The target is a ribosomal protein eL8/eL30/eS12/Gadd45 domain-containing protein from the FCB group.

Target sequence: MALLGIARRAGAVASGTGSTRRALKEGRARLVLFAQDASETQRDKVMKLLVHGRTPRAIVGTREALGLAVGSAPVSAVAVTDKELAKELIARLAVKSAIPVANGSRR

Starting nanobody, numbered sequentially along the chain: QVQLVETGGGSVQAGDSLTLSCAASERNLDDYVMGWYRQVPGKEREPVAALVVSSGTANYADSVEGRFTISRDNAKNTMYLRMSSLKPEDTAVYYCAAYDVYSPDLQLPYWGQGTQVTVSS

In silico complex, binder last:
């Protein structure tokens, strides 16, 4: 979560459903994070822009936790718009078990 | 598709060191986050360490921080896990993993076959 605050201060975060949708439409989104308690309606608005793209996405934390991390009110989604910061976040989320992995890669 | 091959597992005594290697088939891994997971029978795979390939930035699970080091060889497509001060609870199958940051499904990284590490007291 601290890295998300750094990304916000660097101007590399679009906070909230509307800003996330704009970042996706403009091709600026490099990682999309959803709150686990986001409403289905809010999540679907963003997911519609993701289904045919390659932008990675994950469910992390609550709306309150995401808002706190980016210095705002609770939010249902954020977009990270810098590729290198997105990679750093993915690595940190992985080691904190925030992205559950499927067992094996069997065909 | 990235193919990953782990080597370097084996049996050691508590307090010993061991280095695992992960060779990758993909020539350019700059858009990947690579990592190590481990699995004890009957439990889910747990993360150990992750490396942002482009920057060389390393991240560690709390249980191994200060004892394990993840790195890569810039001249080879090989990632390493140096394990020091090994404990019996480090006994597991260790898996190399790779996340393509342009893949929508972060829950399905590429996996290697695994290498056994056994630490005896």
């Amino acid at each position: 979560m601290a890295l998300l605050g750094i990304a916000r201060r660097a101007g590399a975060v679009a906070s909230g459903t509307g800003s996330t949708r704009r970042a996706l439409k403009e091709g600026r989104a490099r990682l999309v994070l959803f709150a686990q308690d986001a409403s289905e309606t809010q999540r679907d608005k963003v997911m519609k822009l993701l289904v045919h793209g390659r932008t990675p996405r994950a469910i992390v934390g609550t709306r309150e936790a995401l808002g706190l991390a980016v210095g705002s009110a609770p939010v249902s989604a954020v977009a990270v718009t810098d590729k290198e910061l997105a990679k750093e976040l993915i690595a940190r989320l992985a080691v904190k078990s925030a992205i559950p992995v499927a067992n094996g890669s069997r065909r | 598709q990235v193919q990953l091959v782990e080597t370097g597992g084996g049996s050691v005594q508590a307090g010993d060191s061991l280095t695992l290697s992960c060779a990758a088939s993909e020539r350019n891994l700059d858009d990947y986050v690579m990592g190590w997971y481990r699995q004890v029978p009957g439990k889910e795979r747990e993360p150990v360490a992750a490396l942002v390939v482009s920057s060389g930035t390393a991240n560690y699970a709390d249980s191994v921080e200060g004892r394990f080091t993840i790195s890569r060889d810039n001249a080879k497509n090989t990632m390493y896990l140096r394990m020091s001060s090994l404990k019996p609870e480090d006994t597991a199958v260790y898996y190399c993993a790779a996340y393509d940051v342009y893949s929508p499904d972060l829950q399905l990284p590429y996996w290697g076959q695994g290498t056994q590490v056994t630490v005896s007291s």

All structures and binding outcomes described here are computational predictions, and none has been tested experimentally.

## Mutant 1: positions 31 and 54

Glutamate in place of the binder's Asp31 (CDR1), with tyrosine in place of Ser54 (CDR2), is predicted to be very harmful. In the starting design, Asp31 forms a salt bridge with target Lys83, and Ser54 hydrogen-bonds to target Glu84 and Lys87. The mutant cannot be placed reliably on the target, so neither new contacts nor individual blame can be assigned.

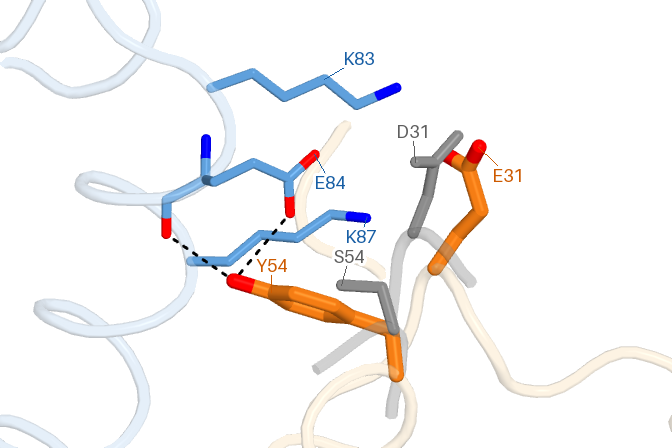
Tyrosine in place of Ser54 and glutamate in place of Asp31, with old side chains gray, new ones orange, and target Lys83, Glu84 and Lys87 blue. These views use one predicted model apiece and draw its polar contacts as dashes; the text follows the consensus of the predictions, so the two can differ.

## Mutant 2: positions 99 and 106

Two CDR3 substitutions, tryptophan in place of Tyr99 and phenylalanine in place of Leu106, are together computed to be unfavorable. Tyr99 only grazes target Ala94 and Val101, whereas tryptophan rests against target Ile90. Leu106 lies against target Pro56, Ile90 and Ile99, while phenylalanine meets target Arg54, Thr55 and Pro56. Leaving the two hydrophobic isoleucines may be costly, although either substitution could be responsible.

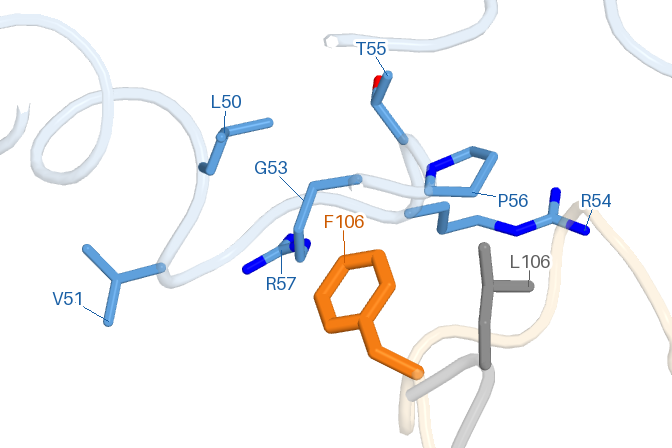
Phenylalanine in place of Leu106 near target Arg54, Thr55 and Pro56, with the old binder laid onto the new pose.

## Mutant 3: positions 52 and 106

Combining isoleucine in place of Val52 (CDR2) with valine in place of Leu106 is predicted to be strongly harmful. Val52 originally contacts target Lys87 and Glu88, and Leu106 covers the target's Pro56, Ile90 and Ile99. Both substitutions are conservative, but no dependable complex emerges to show what goes wrong.

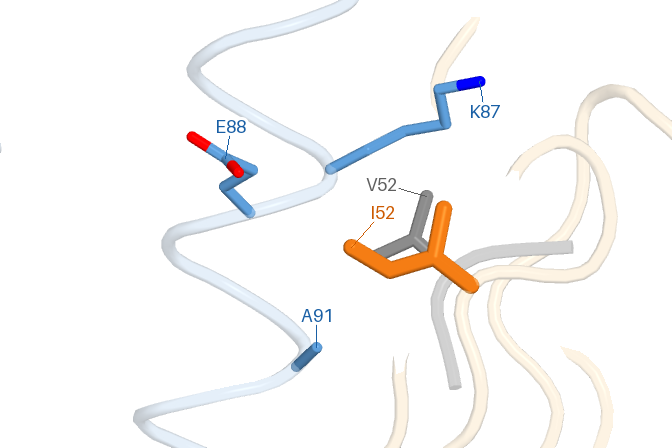
Isoleucine in place of Val52, with target Lys87, Glu88 and Ala91.

## Mutant 4: position 33

Alanine in place of Val33 (CDR1) is computed to be highly unfavorable. Valine sits against Lys87, Ile90 and Ala91 on a target helix, and the mutant has no trustworthy binding mode. Removing two methyl groups probably leaves this surface underpacked.

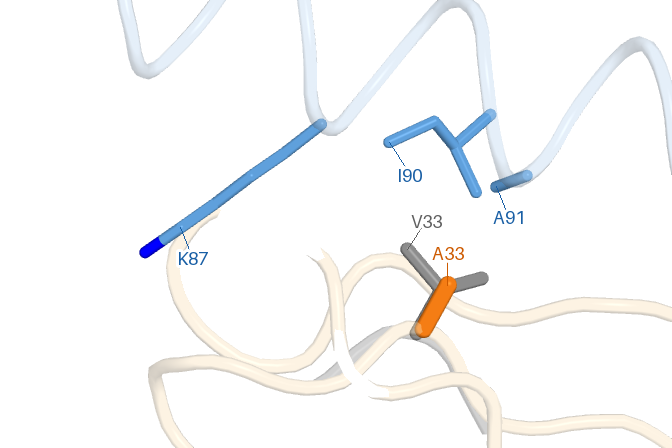
Alanine in place of Val33, with target Lys87, Ile90 and Ala91.

## Mutant 5: positions 101 and 107

In the binder's CDR3, threonine in place of Val101 and serine in place of Gln107 are jointly predicted to be helpful. Threonine, similar to valine in shape, preserves packing against target Lys87 and Ile90 and adds backbone and side-chain hydrogen bonds to target Lys83. Serine retains the backbone-to-backbone hydrogen bond with target Ala102.

Elsewhere, binder Pro104 gains a backbone bond with target Arg57, binder Ser55 and Thr57 lose their bonds to target Glu88, and binder Asn59 leaves target Ala91. The new bonds plausibly outweigh these losses, though neither substitution can be credited alone. Both are carried forward into the best design so far.

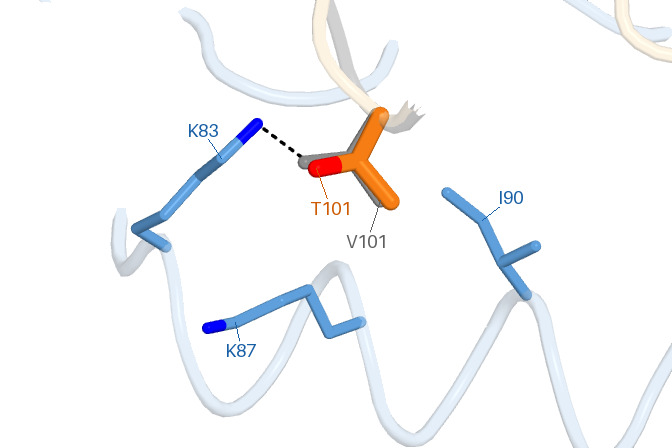
Threonine in place of binder Val101, with target Lys83, Lys87 and Ile90.

## Mutant 6: position 103

Arginine in place of Ser103 (CDR3) is predicted to be harmless, but brings no gain and is not kept. Either residue only brushes target Arg54 and Pro56. The salt bridge between binder Asp100 and target Arg54 disappears without evident cost.

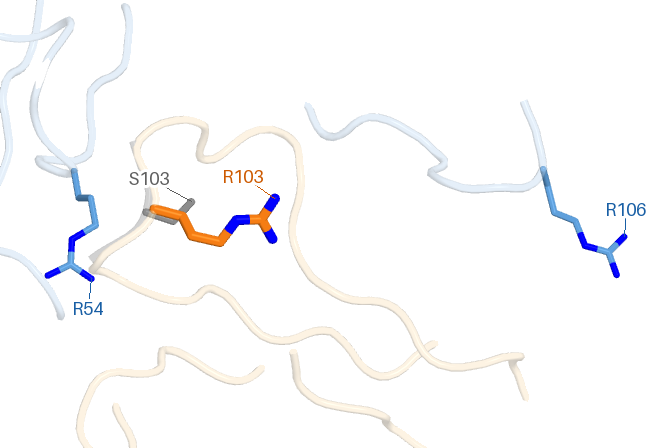
Arginine in place of Ser103, with target Arg54 and Arg106.

## Mutant 7: position 102

Asparagine in place of Tyr102 (CDR3) is computed to be favorable and joins the best design so far. Tyrosine lies against target Arg54 and Lys83. Asparagine exchanges that packing for a hydrogen bond to Lys83 and keeps the backbone bond to Arg54, while binder Tyr99 gains packing against target Val101. A compact hydrogen-bond acceptor appears to suit this positively charged patch better than an aromatic ring.

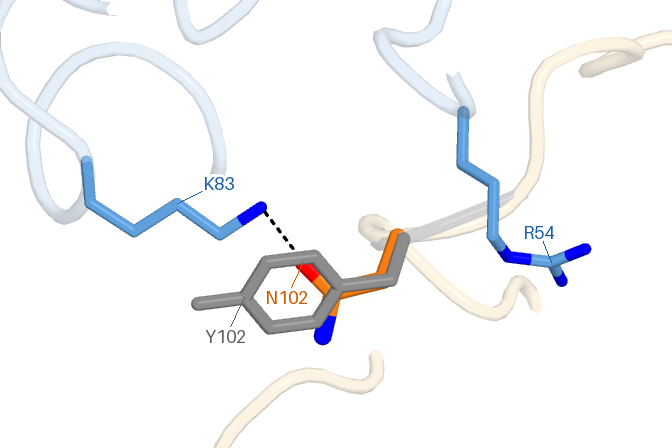
Asparagine in place of Tyr102, with target Arg54 and Lys83.

## Mutant 8: position 33

Methionine in place of Val33 is predicted to be very harmful. Valine here contacts target Lys87 and Ala91, and methionine retains only Ala91. Binder Pro47 and Tyr99 lose packing against target Ser97 and Ala94, respectively, and binder Thr101 loses its backbone bond to target Lys83. Restored links from binder Asp31 to target Lys83, and from binder Ser55 and Thr57 to target Glu88, do not compensate. Since alanine also fares poorly, the site seems to need something near valine's size and shape.

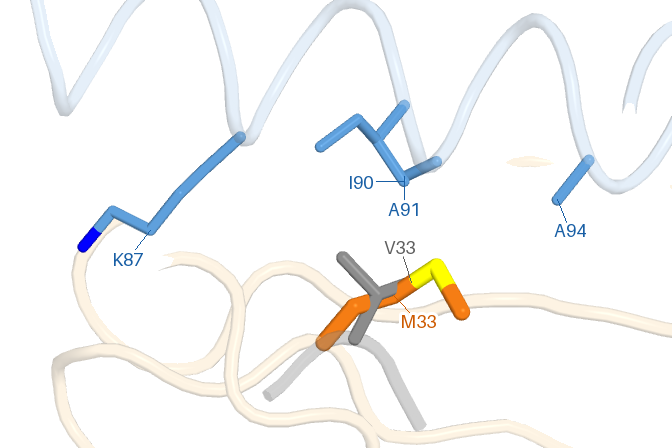
Methionine in place of Val33, with target Lys87, Ile90, Ala91 and Ala94.

## Mutant 9: position 103

The computed effect of alanine in place of Ser103 is neutral, and serine stays. Contact with target Arg54 and Pro56 remains marginal, suggesting that the hydroxyl contributes little. New packing between binder Arg45 and target Gly104 makes no appreciable difference.

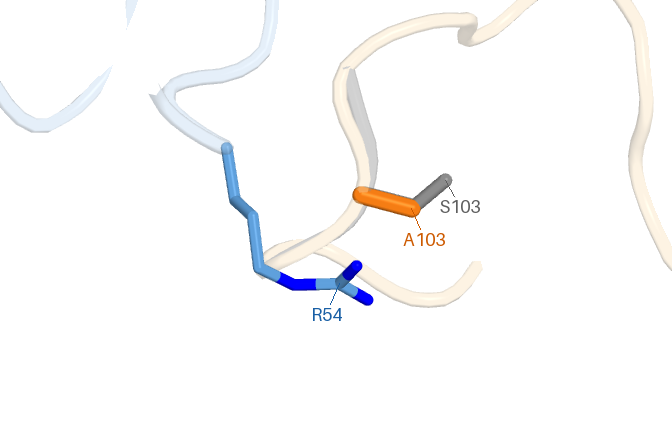
Alanine in place of Ser103, with target Arg54.

## Mutant 10: position 102

Phenylalanine in place of Asn102 is computed to be strongly unfavorable. The backbone bond to target Arg54 survives, but the ring merely leans on target Lys83, where asparagine makes a hydrogen bond. Binder Thr101 also loses both bonds to this lysine, which now pairs with binder Asp31. The penalty probably reflects disruption of this polar network.

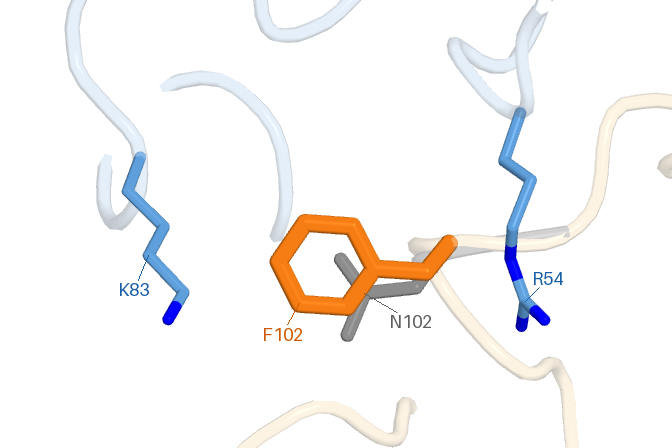
Phenylalanine in place of Asn102, with target Arg54 and Lys83.

## Mutant 11: positions 31 and 107

Introduced together, phenylalanine in place of Asp31 and alanine in place of Ser107 are predicted to be very harmful. In the best design so far, Asp31 forms a salt bridge with target Lys87, whereas phenylalanine only skims target Lys83. Alanine preserves the backbone bond with target Ala102, which gains a contact from binder Leu108. The lost charge pair is the likelier cause, but neither substitution is tested alone.

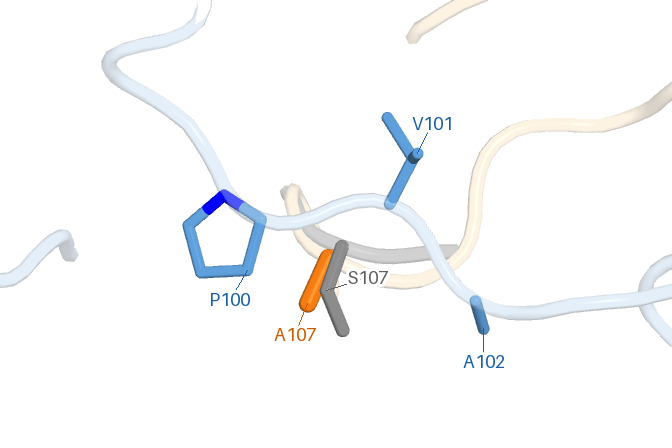
Alanine in place of Ser107, with target Pro100, Val101 and Ala102.

## Mutant 12: position 102

Glycine in place of Asn102 is computed to be unfavorable. The backbone still bonds to target Arg54, but binder positions 101 and 102 lose their hydrogen bonds to target Lys83. Binder Asp31 takes up that lysine, and binder Pro104 gains packing and a backbone bond with target Arg57, without repairing the deficit. Losses with both glycine and phenylalanine suggest that asparagine's amide matters, beyond its modest size.

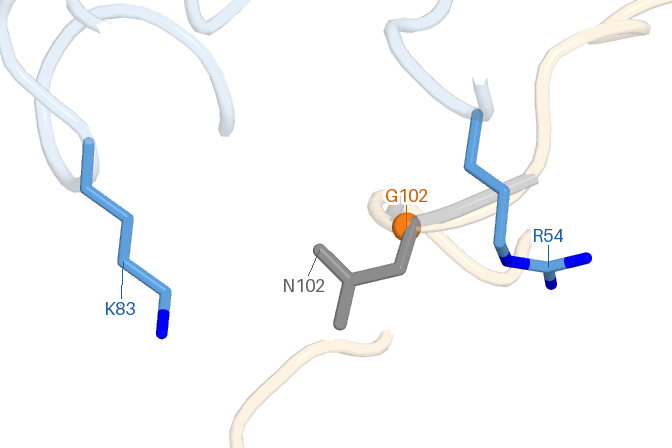
Glycine in place of Asn102, with target Arg54 and Lys83.

## Mutant 13: position 107

Proline in place of Ser107 is predicted to be severely harmful. The backbone hydrogen bond with target Ala102 gives way to packing against target Pro100. Binder Pro47 and Tyr99 lose packing with target Ser97 and Ala94, and target Lys83 loses its bond to the backbone of binder Thr101 while pairing with binder Asp31. Glutamine, serine and alanine all support the Ala102 bond, so proline's rigid ring and missing amide hydrogen are likely causes.

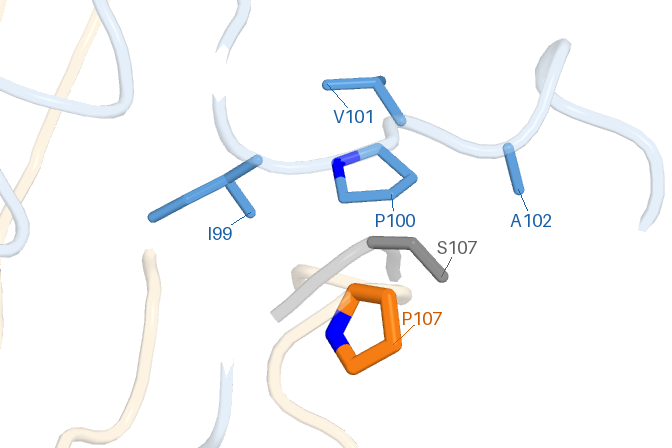
Proline in place of Ser107, with target Ile99, Pro100, Val101 and Ala102.

## Mutant 14: position 99

Arginine in place of the binder's Tyr99 is predicted to be helpful and is carried forward. Tyrosine at this stage rests against target Ala94 and Val101, whereas arginine makes only glancing contact with target Ile90, Ala94, Ile99 and Val101. No new salt bridge or hydrogen bond to the target appears, and the contacts do not explain the gain.

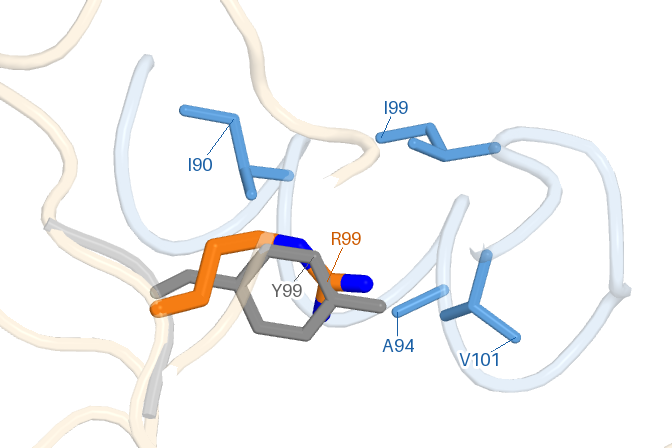
Arginine in place of Tyr99, with target Ile90, Ala94, Ile99 and Val101.

## Mutant 15: position 109

With tryptophan in place of Pro109 (CDR3), the computed effect is highly unfavorable. Proline contacts target Val101, while tryptophan meets target Ala94. Binder Val33, Tyr37 and Pro47 lose packing against target Ile90, Val101 and Ser97, respectively, as though the bulky ring wedges the surfaces apart. A salt bridge from binder Asp31 to target Lys83 and a hydrogen bond from binder Asn59 to target Arg92 fail to offset this.

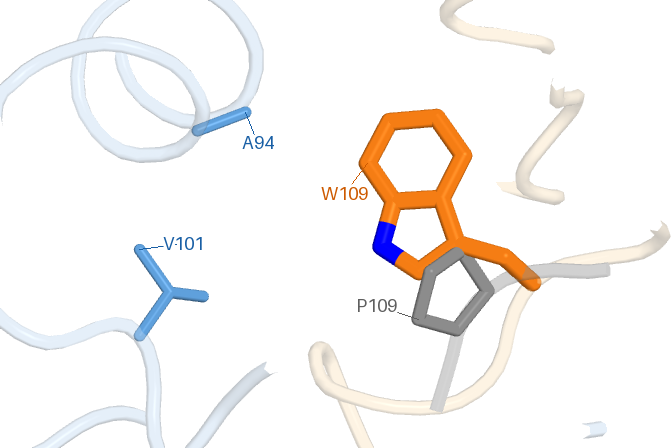
Tryptophan in place of Pro109, with target Ala94 and Val101.

## Mutant 16: position 103

Methionine in place of Ser103 is predicted to be harmless, with no advantage over the best design so far, and is not retained. Like serine, it scarcely reaches target Arg54 and Pro56. Such slight contact probably explains why small, charged and hydrophobic residues all fare alike here.

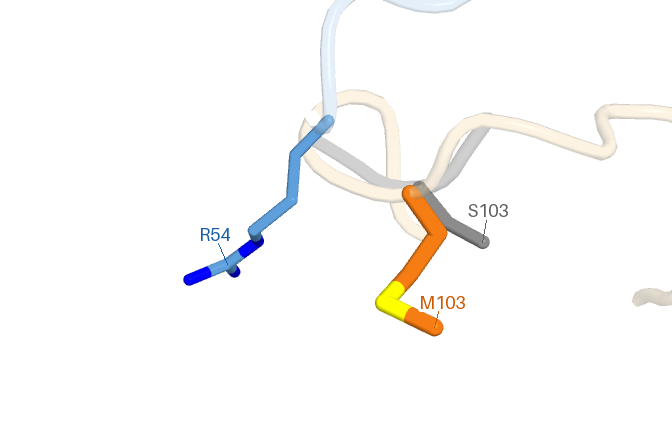
Methionine in place of Ser103, with target Arg54.

## Mutant 17: positions 54 and 109

Pairing tyrosine in place of Ser54 with isoleucine in place of Pro109 is computed to be unfavorable. Tyrosine trades hydrogen bonds to target Glu84 and Lys87 for packing against Glu84, while isoleucine maintains contact with target Val101. Binder Val33 leaves target Ile90, and binder Thr101 loses both bonds to target Lys83, which again pairs with binder Asp31. The lost hydrogen bonds may explain the decline, but the two substitutions' effects cannot be separated.

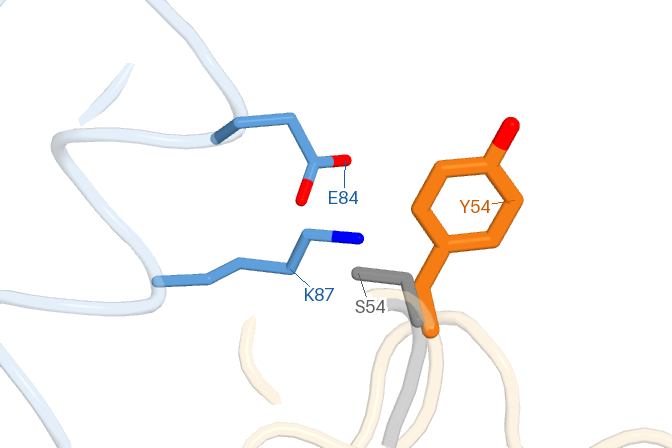
Tyrosine in place of Ser54, with target Glu84 and Lys87.

## Final design

The overall best is mutant 14, whose interface is confidently modelled and predicted to be far better than the starting one. It carries four substitutions, all in CDR3: arginine in place of Tyr99, threonine in place of Val101, asparagine in place of Tyr102 and serine in place of Gln107.

Final sequence: QVQLVETGGGSVQAGDSLTLSCAASERNLDDYVMGWYRQVPGKEREPVAALVVSSGTANYADSVEGRFTISRDNAKNTMYLRMSSLKPEDTAVYYCAARDTNSPDLSLPYWGQGTQVTVSS

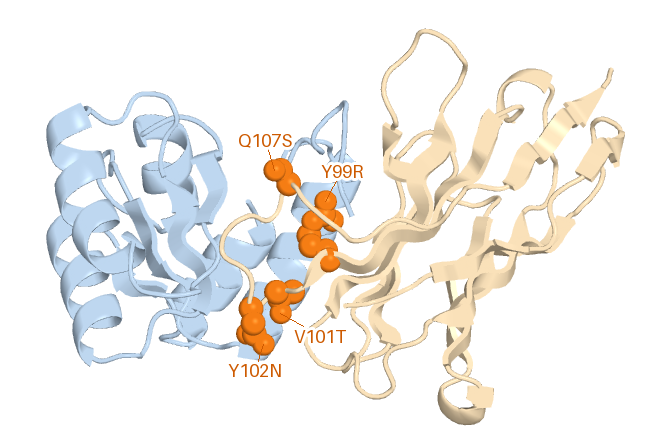
The final complex, with the target pale blue, the binder pale orange, and side chains that differ from the start as orange spheres.

## What the target wants from a binder

The predictions favor compact polar residues around the target's helical lysines. Binder Thr101 and Asn102 hydrogen-bond to target Lys83, while binder Asp31 and Ser54 engage target Lys87, with Ser54 also reaching target Glu84. Every mutant that restores the original salt bridge between Asp31 and Lys83 fares worse, so that pairing may signal a less favorable arrangement.

For packing, the predictions favor closely fitting aliphatic residues: binder Val33 against target Ile90 and Ala91, binder Val52 against target Lys87 and Glu88, and binder Leu106 against target Pro56, Ile90 and Ile99. The evidence for positions 31, 52, 54 and 106 comes only from paired substitutions. Target Val101 is covered by binder Pro109 and the framework's Tyr37 and Trp111. Binder position 107 appears to need a backbone that can bond with target Ala102, position 103 is tolerant, and position 99 prefers arginine to tyrosine for reasons that remain unclear.

In the binder, the predictions argue against alanine or methionine at 33, aromatic residues or glycine at 102, proline at 107 and tryptophan at 109.